The starting design was an antibody Fv modelled against ThiS, a thiamine biosynthesis protein from Bacteroidales, which it gripped mainly through its heavy-chain CDRs.

Target: MNIKVNNKEMIVPEGSSLSQLSQTLNLPEKGVAIAVNNQMIPRQNWLDKKLAENDQIVVIKAACGG

Starting design: VH: QVQLQESGPGLVKPSETLSLTCTVSGGSITNFRYLWGWIRQPPGKGLEWIGSIFVVDPTSYNPSLKSRVTISVDTSKNQFSLKMNSMTAADTAVYYCARADFLITDNLDEGNPTYFAYWGQGTLVTVSS VL: QSALTQPPSVSGAPGQRVAISCTGSSANGGGLGEVHWYQQLPRTAPKLLIYGSSKRASGVPDRFSGSQSGTSASLVITGLQPEDEADYFCQSLDIRLKATVFGTGTKVTVL

Predicted complex (target, then binder):
């Protein structure tokens, strides 16, 4: 299925969770916020958040960490 | 429209701790799209970034100031604060709080850069005995 | 590097073009993030002019423009007006330090 991550198109398996996307993007344990369709999804909810066709995903990773 | 207002003492004695608070109105400091920063400007000189706080991230600090600076948030009051220890005359400056916005990019390896979209009016802090 | 280098001053007559450079140090082997620009009128807080190297903030006239190539960025003011007399600062990320840095500042004088 097609999604957008920071305005870039990306193909992920059907039924992918936000947790699986975060692993694909190699995101760190801290300093990351994710919104799906303008709604912030707290990290504790990433495992249960299923992605849908054409979801708009904004990933913010702060630059000031090592 | 977001507005920021600095508050705190205008005069600090040498070796004492500066404590400033920024009150944010017209938006929430818990909004994940923004960082909240402190910047200072000695009279007649340039701008120096002190540090920034992100609600889901460890606070970041200017490496030259890190040993004596702490930035914290109080979400119940929609405020963030600066403490700076061991003040000297060289720390006399106008202190600004500001909202930093993320530039959204597809390069996630280095993180999203920030720019300061809204500033408080500034407060002069003089360090003098 | 603790600051980005800008010329201390530039000047022009009304209607002329001025350009302000902002340069990171190559000695540290680091790149420069995208450059942002601020205008500071006398005794006021800085105001965002340009972000993301070339994007104008809301309400900024199109006579202000920004560009960037590598570790060098430029703010250009065309059709210089008396109200453009101010201090101008660039800002970016120092990639090596992972820290926000400001330029040294440029005073624009309208003759």
């Amino acid at each position: 299925m097609n999604i957008k991550v920071n305005n870039k198109e990306m193909i992920v398996p059907e039924g992918s969770s936000l947790s699986q996307l975060s692993q694909t993007l190699n995101l760190p344990e801290k300093g990351v916020a994710i919104a799906v369709n303008n709604q912030m999804i707290p990290r504790q909810n990433w495992l249960d958040k299923k992605l849908a066709e054409n979801d708009q995903i904004v990933v913010i990773k702060a630059a000031c960490g090592g | 429209q977001v507005q920021l207002q600095e508050s705190g003492p205008g005069l600090v004695k040498p070796s004492e701790t500066l404590s400033l608070t920024c009150t944010v109105s017209g938006g929430s400091i818990t909004n994940f799209r923004y960082l909240w920063g402190w910047i200072r400007q000695p009279p007649g000189k340039g701008l120096e970034w002190i540090g920034s706080i992100f609600v889901v991230d460890p606070t970041s600090y200017n490496p030259s100031l890190k040993s004596r600076v702490t930035i914290s948030v109080d979400t119940s009051k929609n405020q963030f604060s600066l403490k700076m220890n061991s003040m000297t005359a060289a720390d006399t400056a106008v202190y600004y709080c500001a909202r930093a916005d993320f530039l959204i990019t597809d390069n996630l390896d280095e993180g999203n850069p920030t720019y300061f979209a809204y500033w408080g009016q500034g407060t002069l802090v003089t360090v003098s005995s | 590097q603790s600051a980005l280098t800008q010329p201390p001053s530039v000047s022009g007559a009304p209607g002329q073009r001025v350009a302000i450079s902002c340069t990171g140090s190559s000695a540290n082997g680091g790149g420069l993030g995208e450059v942002h620009w601020y205008q500071q009128l006398p005794r006021t807080a800085p105001k965002l002019l340009i972000y993301g190297s070339s994007k104008r903030a809301s309400g900024v006239p199109d006579r202000f423009s920004g560009s960037q190539s590598g570790t060098s960025a430029s703010l250009v003011i065309t059709g210089l007006q008396p109200e453009d007399e101010a201090d101008y600062f660039c800002q970016s990320l120092d990639i090596r330090l992972k820290a926000t840095v400001f330029g040294t500042g440029t005073k624009v004088t309208v003759l």

Residues are numbered sequentially along each chain. Heavy-chain Phe32, Phe54, Phe102 and Ile104 gathered around the target's strand residue Ile60, while CDR-H3 hydrogen-bonded to the target's Asn6 and Lys61. All structures and outcomes here came from prediction rather than measurement, and real binding may differ.

The first design carried heavy-chain S60T in CDR-H2, where serine lay against the target's Cys64. Computed binding held steady. Threonine kept that contact and reached the target's Gly65, but a glycine probably offered little surface for the extra methyl group.

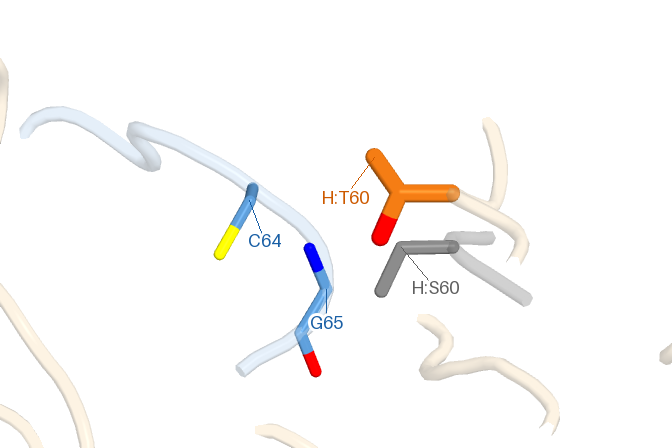
Heavy-chain S60T beside target Cys64 and Gly65, with the old side chain gray, the new one orange and target residues blue. The close-ups each come from a single predicted structure, whose polar contacts are dashed; the text goes by what most predictions agree on, which may be fewer bonds.

Heavy-chain D109E lengthened a CDR-H3 aspartate whose backbone hydrogen-bonded to the target's Lys61. The design ranked level with the parent sequence. Glutamate kept the bond, as suits an interaction made by the main chain.

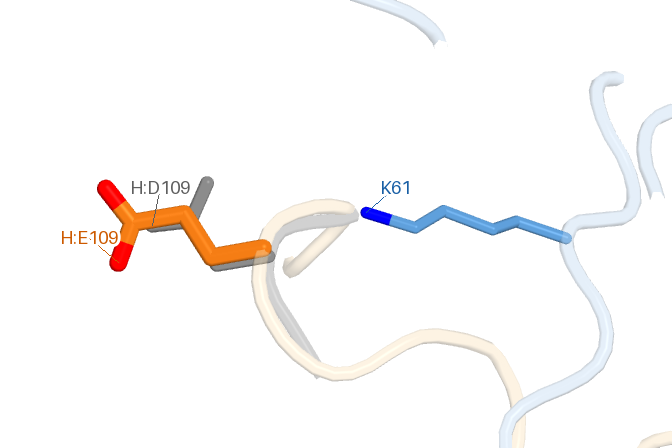
Heavy-chain D109E with target Lys61.

Heavy-chain Ile104, in CDR-H3, rested on the target's Asn6 and Ile60 before the substitution I104L. The ranking hardly moved. Leucine let go of Asn6 but stayed on Ile60, suggesting that either aliphatic shape could cover this hydrophobic spot.

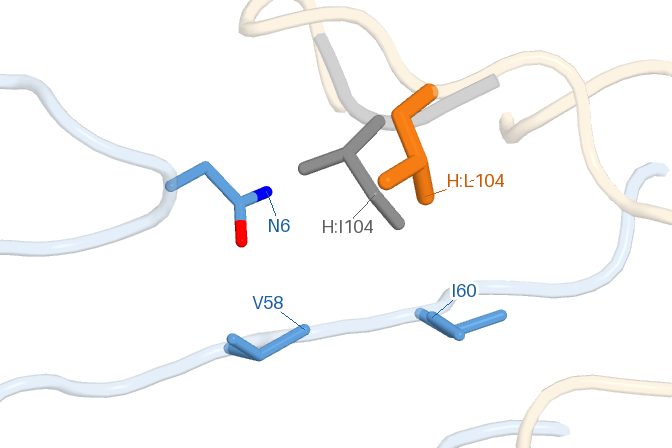
Heavy-chain I104L with target Asn6, Val58 and Ile60.

Heavy-chain V56E put a charge in CDR-H2, where valine grazed the target's Gly31, Val32, Ala33 and Met40. Computed binding was essentially unchanged. Glutamate found no lasting contact, and the valine's light touch had probably contributed little.

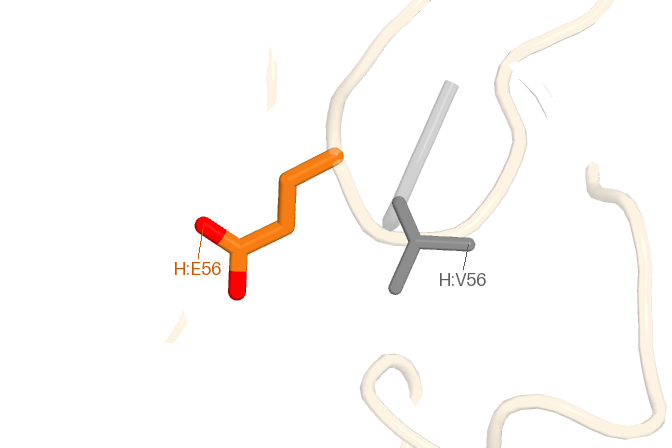
Heavy-chain V56E, with the old binder laid onto the new pose and no target residue near enough to draw.

Also in CDR-H2, heavy-chain F54W replaced a phenylalanine that sat on the target's Ile60 and Ala62. Computed binding went up, and this design became the parent sequence. Tryptophan kept both contacts and extended over the target's Gly31, Val32 and Ala33. These small, nonpolar residues likely left room for the broader ring to bury more surface.

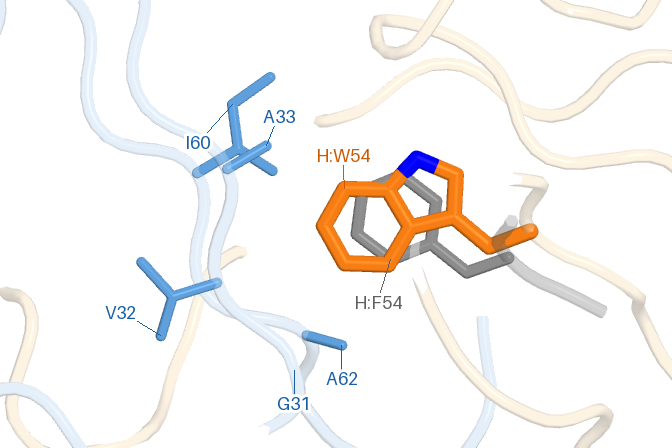
Heavy-chain F54W with target Gly31, Val32, Ala33, Ile60 and Ala62.

Heavy-chain L108V shortened a CDR-H3 leucine that touched the target's Val59 and made a backbone hydrogen bond to its Lys61. The design ranked alongside the parent sequence. Valine lost Val59 but preserved the bond, which may have been the more important interaction.

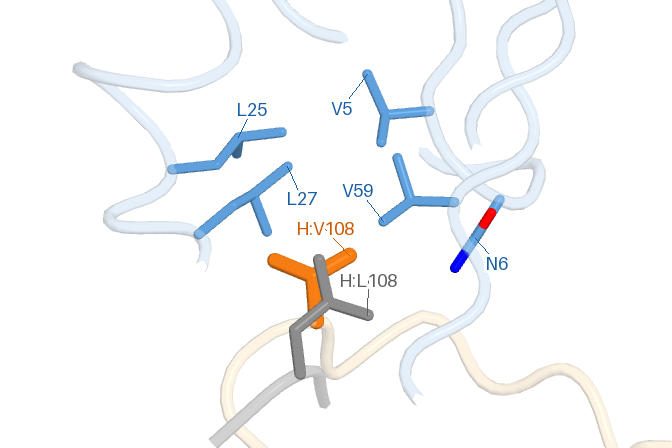
Heavy-chain L108V with target Val5, Asn6, Leu25, Leu27 and Val59.

Light-chain Q91L changed a CDR-L3 glutamine that had no stable contact with the target. No real shift in computed binding followed. Leucine made no stable contact either, although heavy-chain Ser60 picked up the target's Gly65.

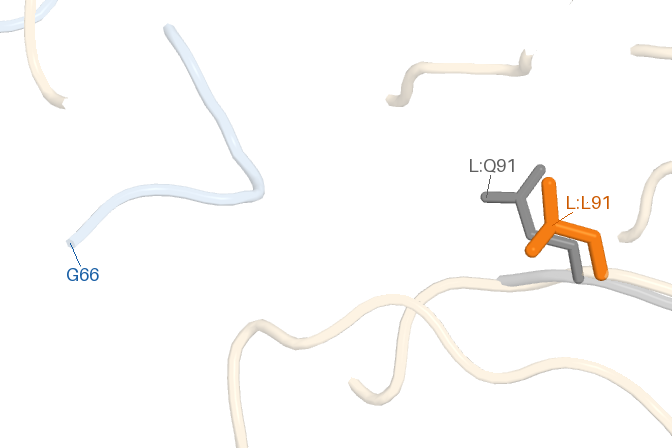
Light-chain Q91L near target Gly66.

Light-chain T100S removed a methyl group from another CDR-L3 residue lacking a persistent target contact. This design ranked about the same. Serine likewise stayed clear, so the interface probably had little to gain or lose.

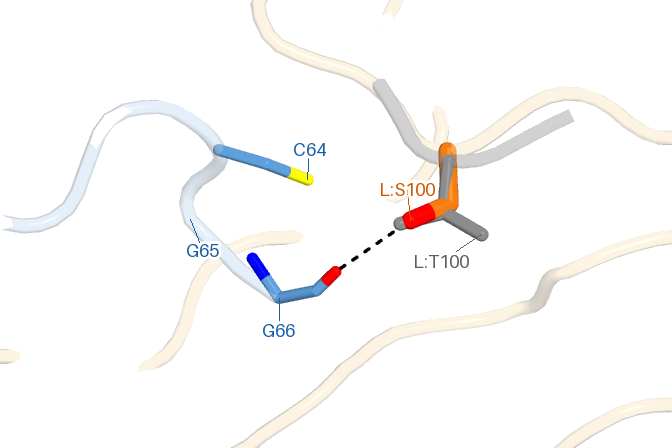
Light-chain T100S near target Cys64, Gly65 and Gly66.

In CDR-H1, heavy-chain R33K replaced an arginine that hydrogen-bonded to the target's Asn38. Computed binding stayed where it was. Lysine lost the bond and only brushed the target's Ile60, which suggested that this polar link was dispensable.

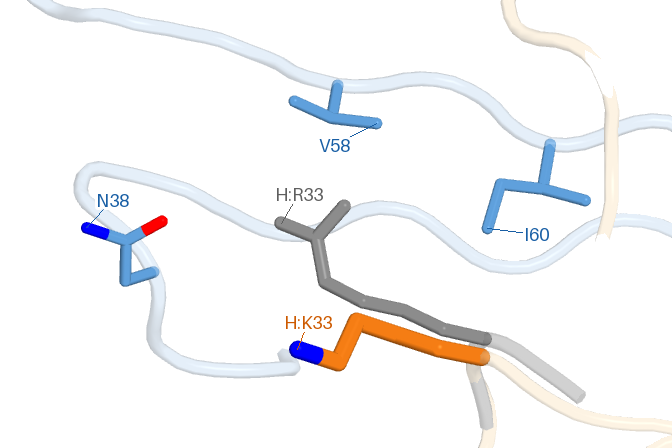
Heavy-chain R33K with target Asn38, Val58 and Ile60.

Heavy-chain D106P altered a CDR-H3 aspartate lying against the target's Lys8. The design ranked higher and took over as the parent sequence, with Trp54 retained. Proline still touched Lys8, so the negative charge appeared unnecessary. Heavy-chain Ile104 gained the target's Val58, heavy-chain Ser60 reached its Gly65, and light-chain Lys98 formed a backbone-to-backbone hydrogen bond with that same glycine. Proline restricts backbone rotation and may have held the loop in a better-fitting shape.

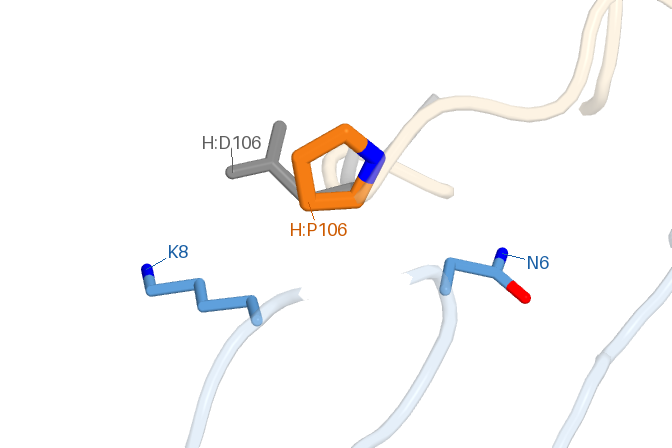
Heavy-chain D106P with target Asn6 and Lys8.

Heavy-chain F102G removed a CDR-H3 ring that leaned on the target's Ile60. Computed binding went down sharply, and the substitution was dropped. Glycine made no lasting contact, although heavy-chain Leu103 now touched Ile60. Heavy-chain Phe32 lost the target's Ala33, Pro106 left the target's Lys8, and Asp109 gave up its bond to the target's Lys61. The ring had likely both filled the hydrophobic core and braced the loop, which a flexible glycine could not do.

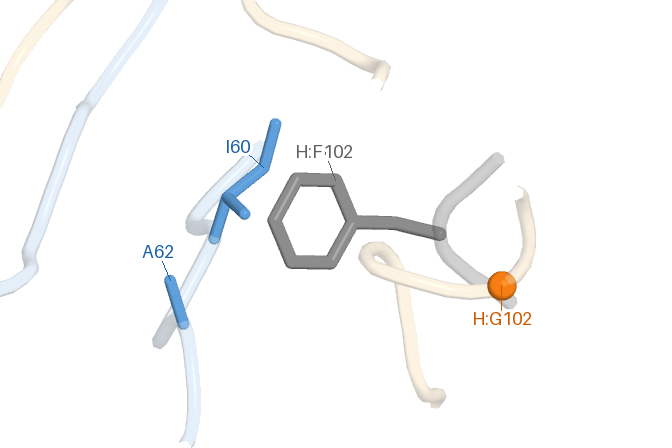
Heavy-chain F102G with target Ile60 and Ala62.

Light-chain L93E introduced an acid in CDR-L3, where leucine skimmed the target's Ala63 and Cys64. The ranking was much as before. Glutamate only grazed Cys64. Along the target's C-terminal tail, heavy-chain Pro58 and Ser60 gained contacts while hydrogen bonds from heavy-chain Thr114 and light-chain Lys98 disappeared, changes that may have offset one another.

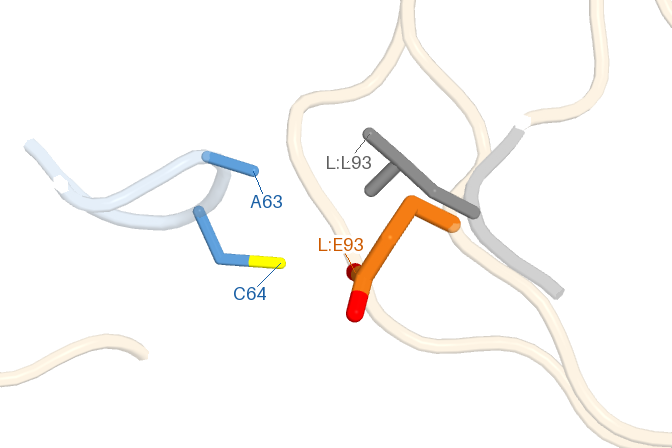
Light-chain L93E with target Ala63 and Cys64.

Heavy-chain T114S trimmed a CDR-H3 threonine that touched the target's Gly66 and hydrogen-bonded to its backbone. Computed binding neither rose nor fell appreciably. Serine lost both interactions, perhaps compensated by heavy-chain Phe102 reaching the target's Ala62 and heavy-chain Asn112 bonding to the backbone of the target's Ala63.

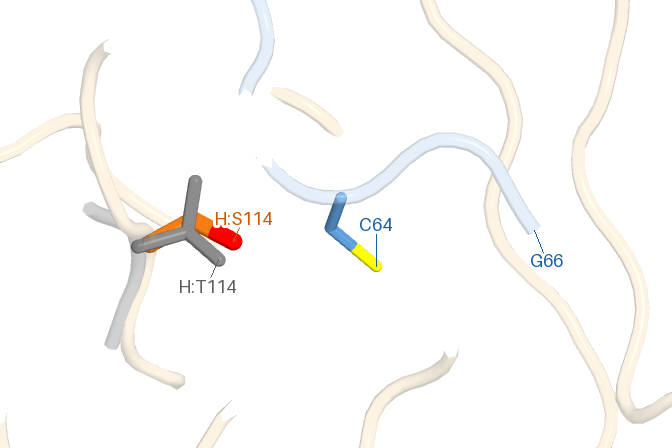
Heavy-chain T114S with target Cys64 and Gly66.

Heavy-chain E110P replaced a CDR-H3 glutamate in glancing contact with the target's Ala63. Up went computed binding, and Pro110 joined Trp54 and Pro106 in the parent sequence. Proline only brushed the target's Lys61, Ala62 and Ala63. Heavy-chain Ser60 shifted from the target's Gly65 to its Cys64, heavy-chain Trp49 also left Gly65, and heavy-chain Asp109 lost its bond to Lys61. These contacts did not explain the gain, though a stiffer loop might.

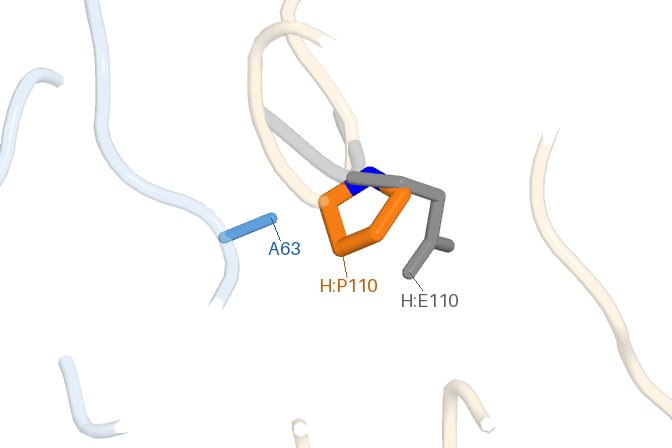
Heavy-chain E110P with target Ala63.

Light-chain T100Y enlarged the CDR-L3 threonine, which by then lightly touched the target's Cys64. The design ranked on a par with the parent sequence. Tyrosine settled against Cys64, while light-chain Lys98 lost its bond to the target's Gly65. With serine also neutral earlier, size seemed to matter little here.

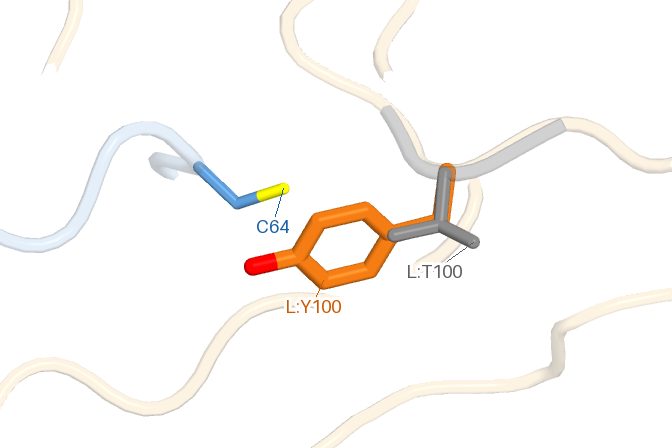
Light-chain T100Y with target Cys64.

The best design overall carried heavy-chain F54W, D106P and E110P. It ranked far higher than the starting design, and its interface was predicted with confidence.

Final design: VH: QVQLQESGPGLVKPSETLSLTCTVSGGSITNFRYLWGWIRQPPGKGLEWIGSIWVVDPTSYNPSLKSRVTISVDTSKNQFSLKMNSMTAADTAVYYCARADFLITPNLDPGNPTYFAYWGQGTLVTVSS VL: QSALTQPPSVSGAPGQRVAISCTGSSANGGGLGEVHWYQQLPRTAPKLLIYGSSKRASGVPDRFSGSQSGTSASLVITGLQPEDEADYFCQSLDIRLKATVFGTGTKVTVL

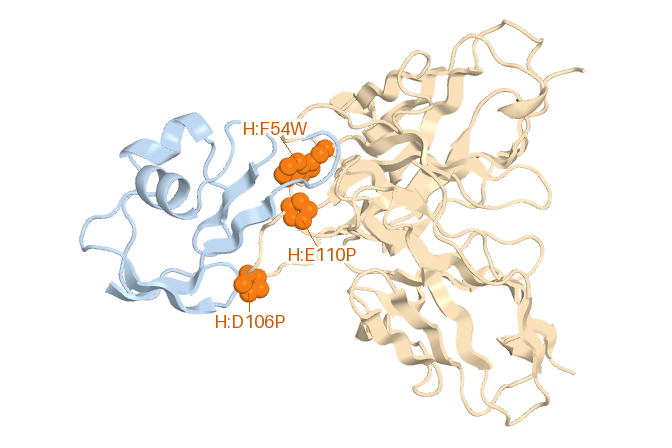
The whole final complex, with the target pale blue, the binder pale orange and side chains that differ from the start as orange spheres.

Against this target, the predictions favored hydrophobic cover over Ile60 and the neighboring Gly31 to Ala33 stretch. That came from heavy-chain Phe32, a broad tryptophan at 54, the phenylalanine at 102 and an aliphatic residue at 104, where isoleucine and leucine both served. They also favored proline at heavy-chain 106 and 110, plausibly to steady CDR-H3 while the backbones of Thr105, Leu108 and Asn112 bonded to the target's Asn6 and Lys61. The change to avoid was stripping heavy-chain 102 down to glycine. Conservative swaps at the rim, added acidic residues and adjustments around the target's C-terminal tail brought no predicted benefit.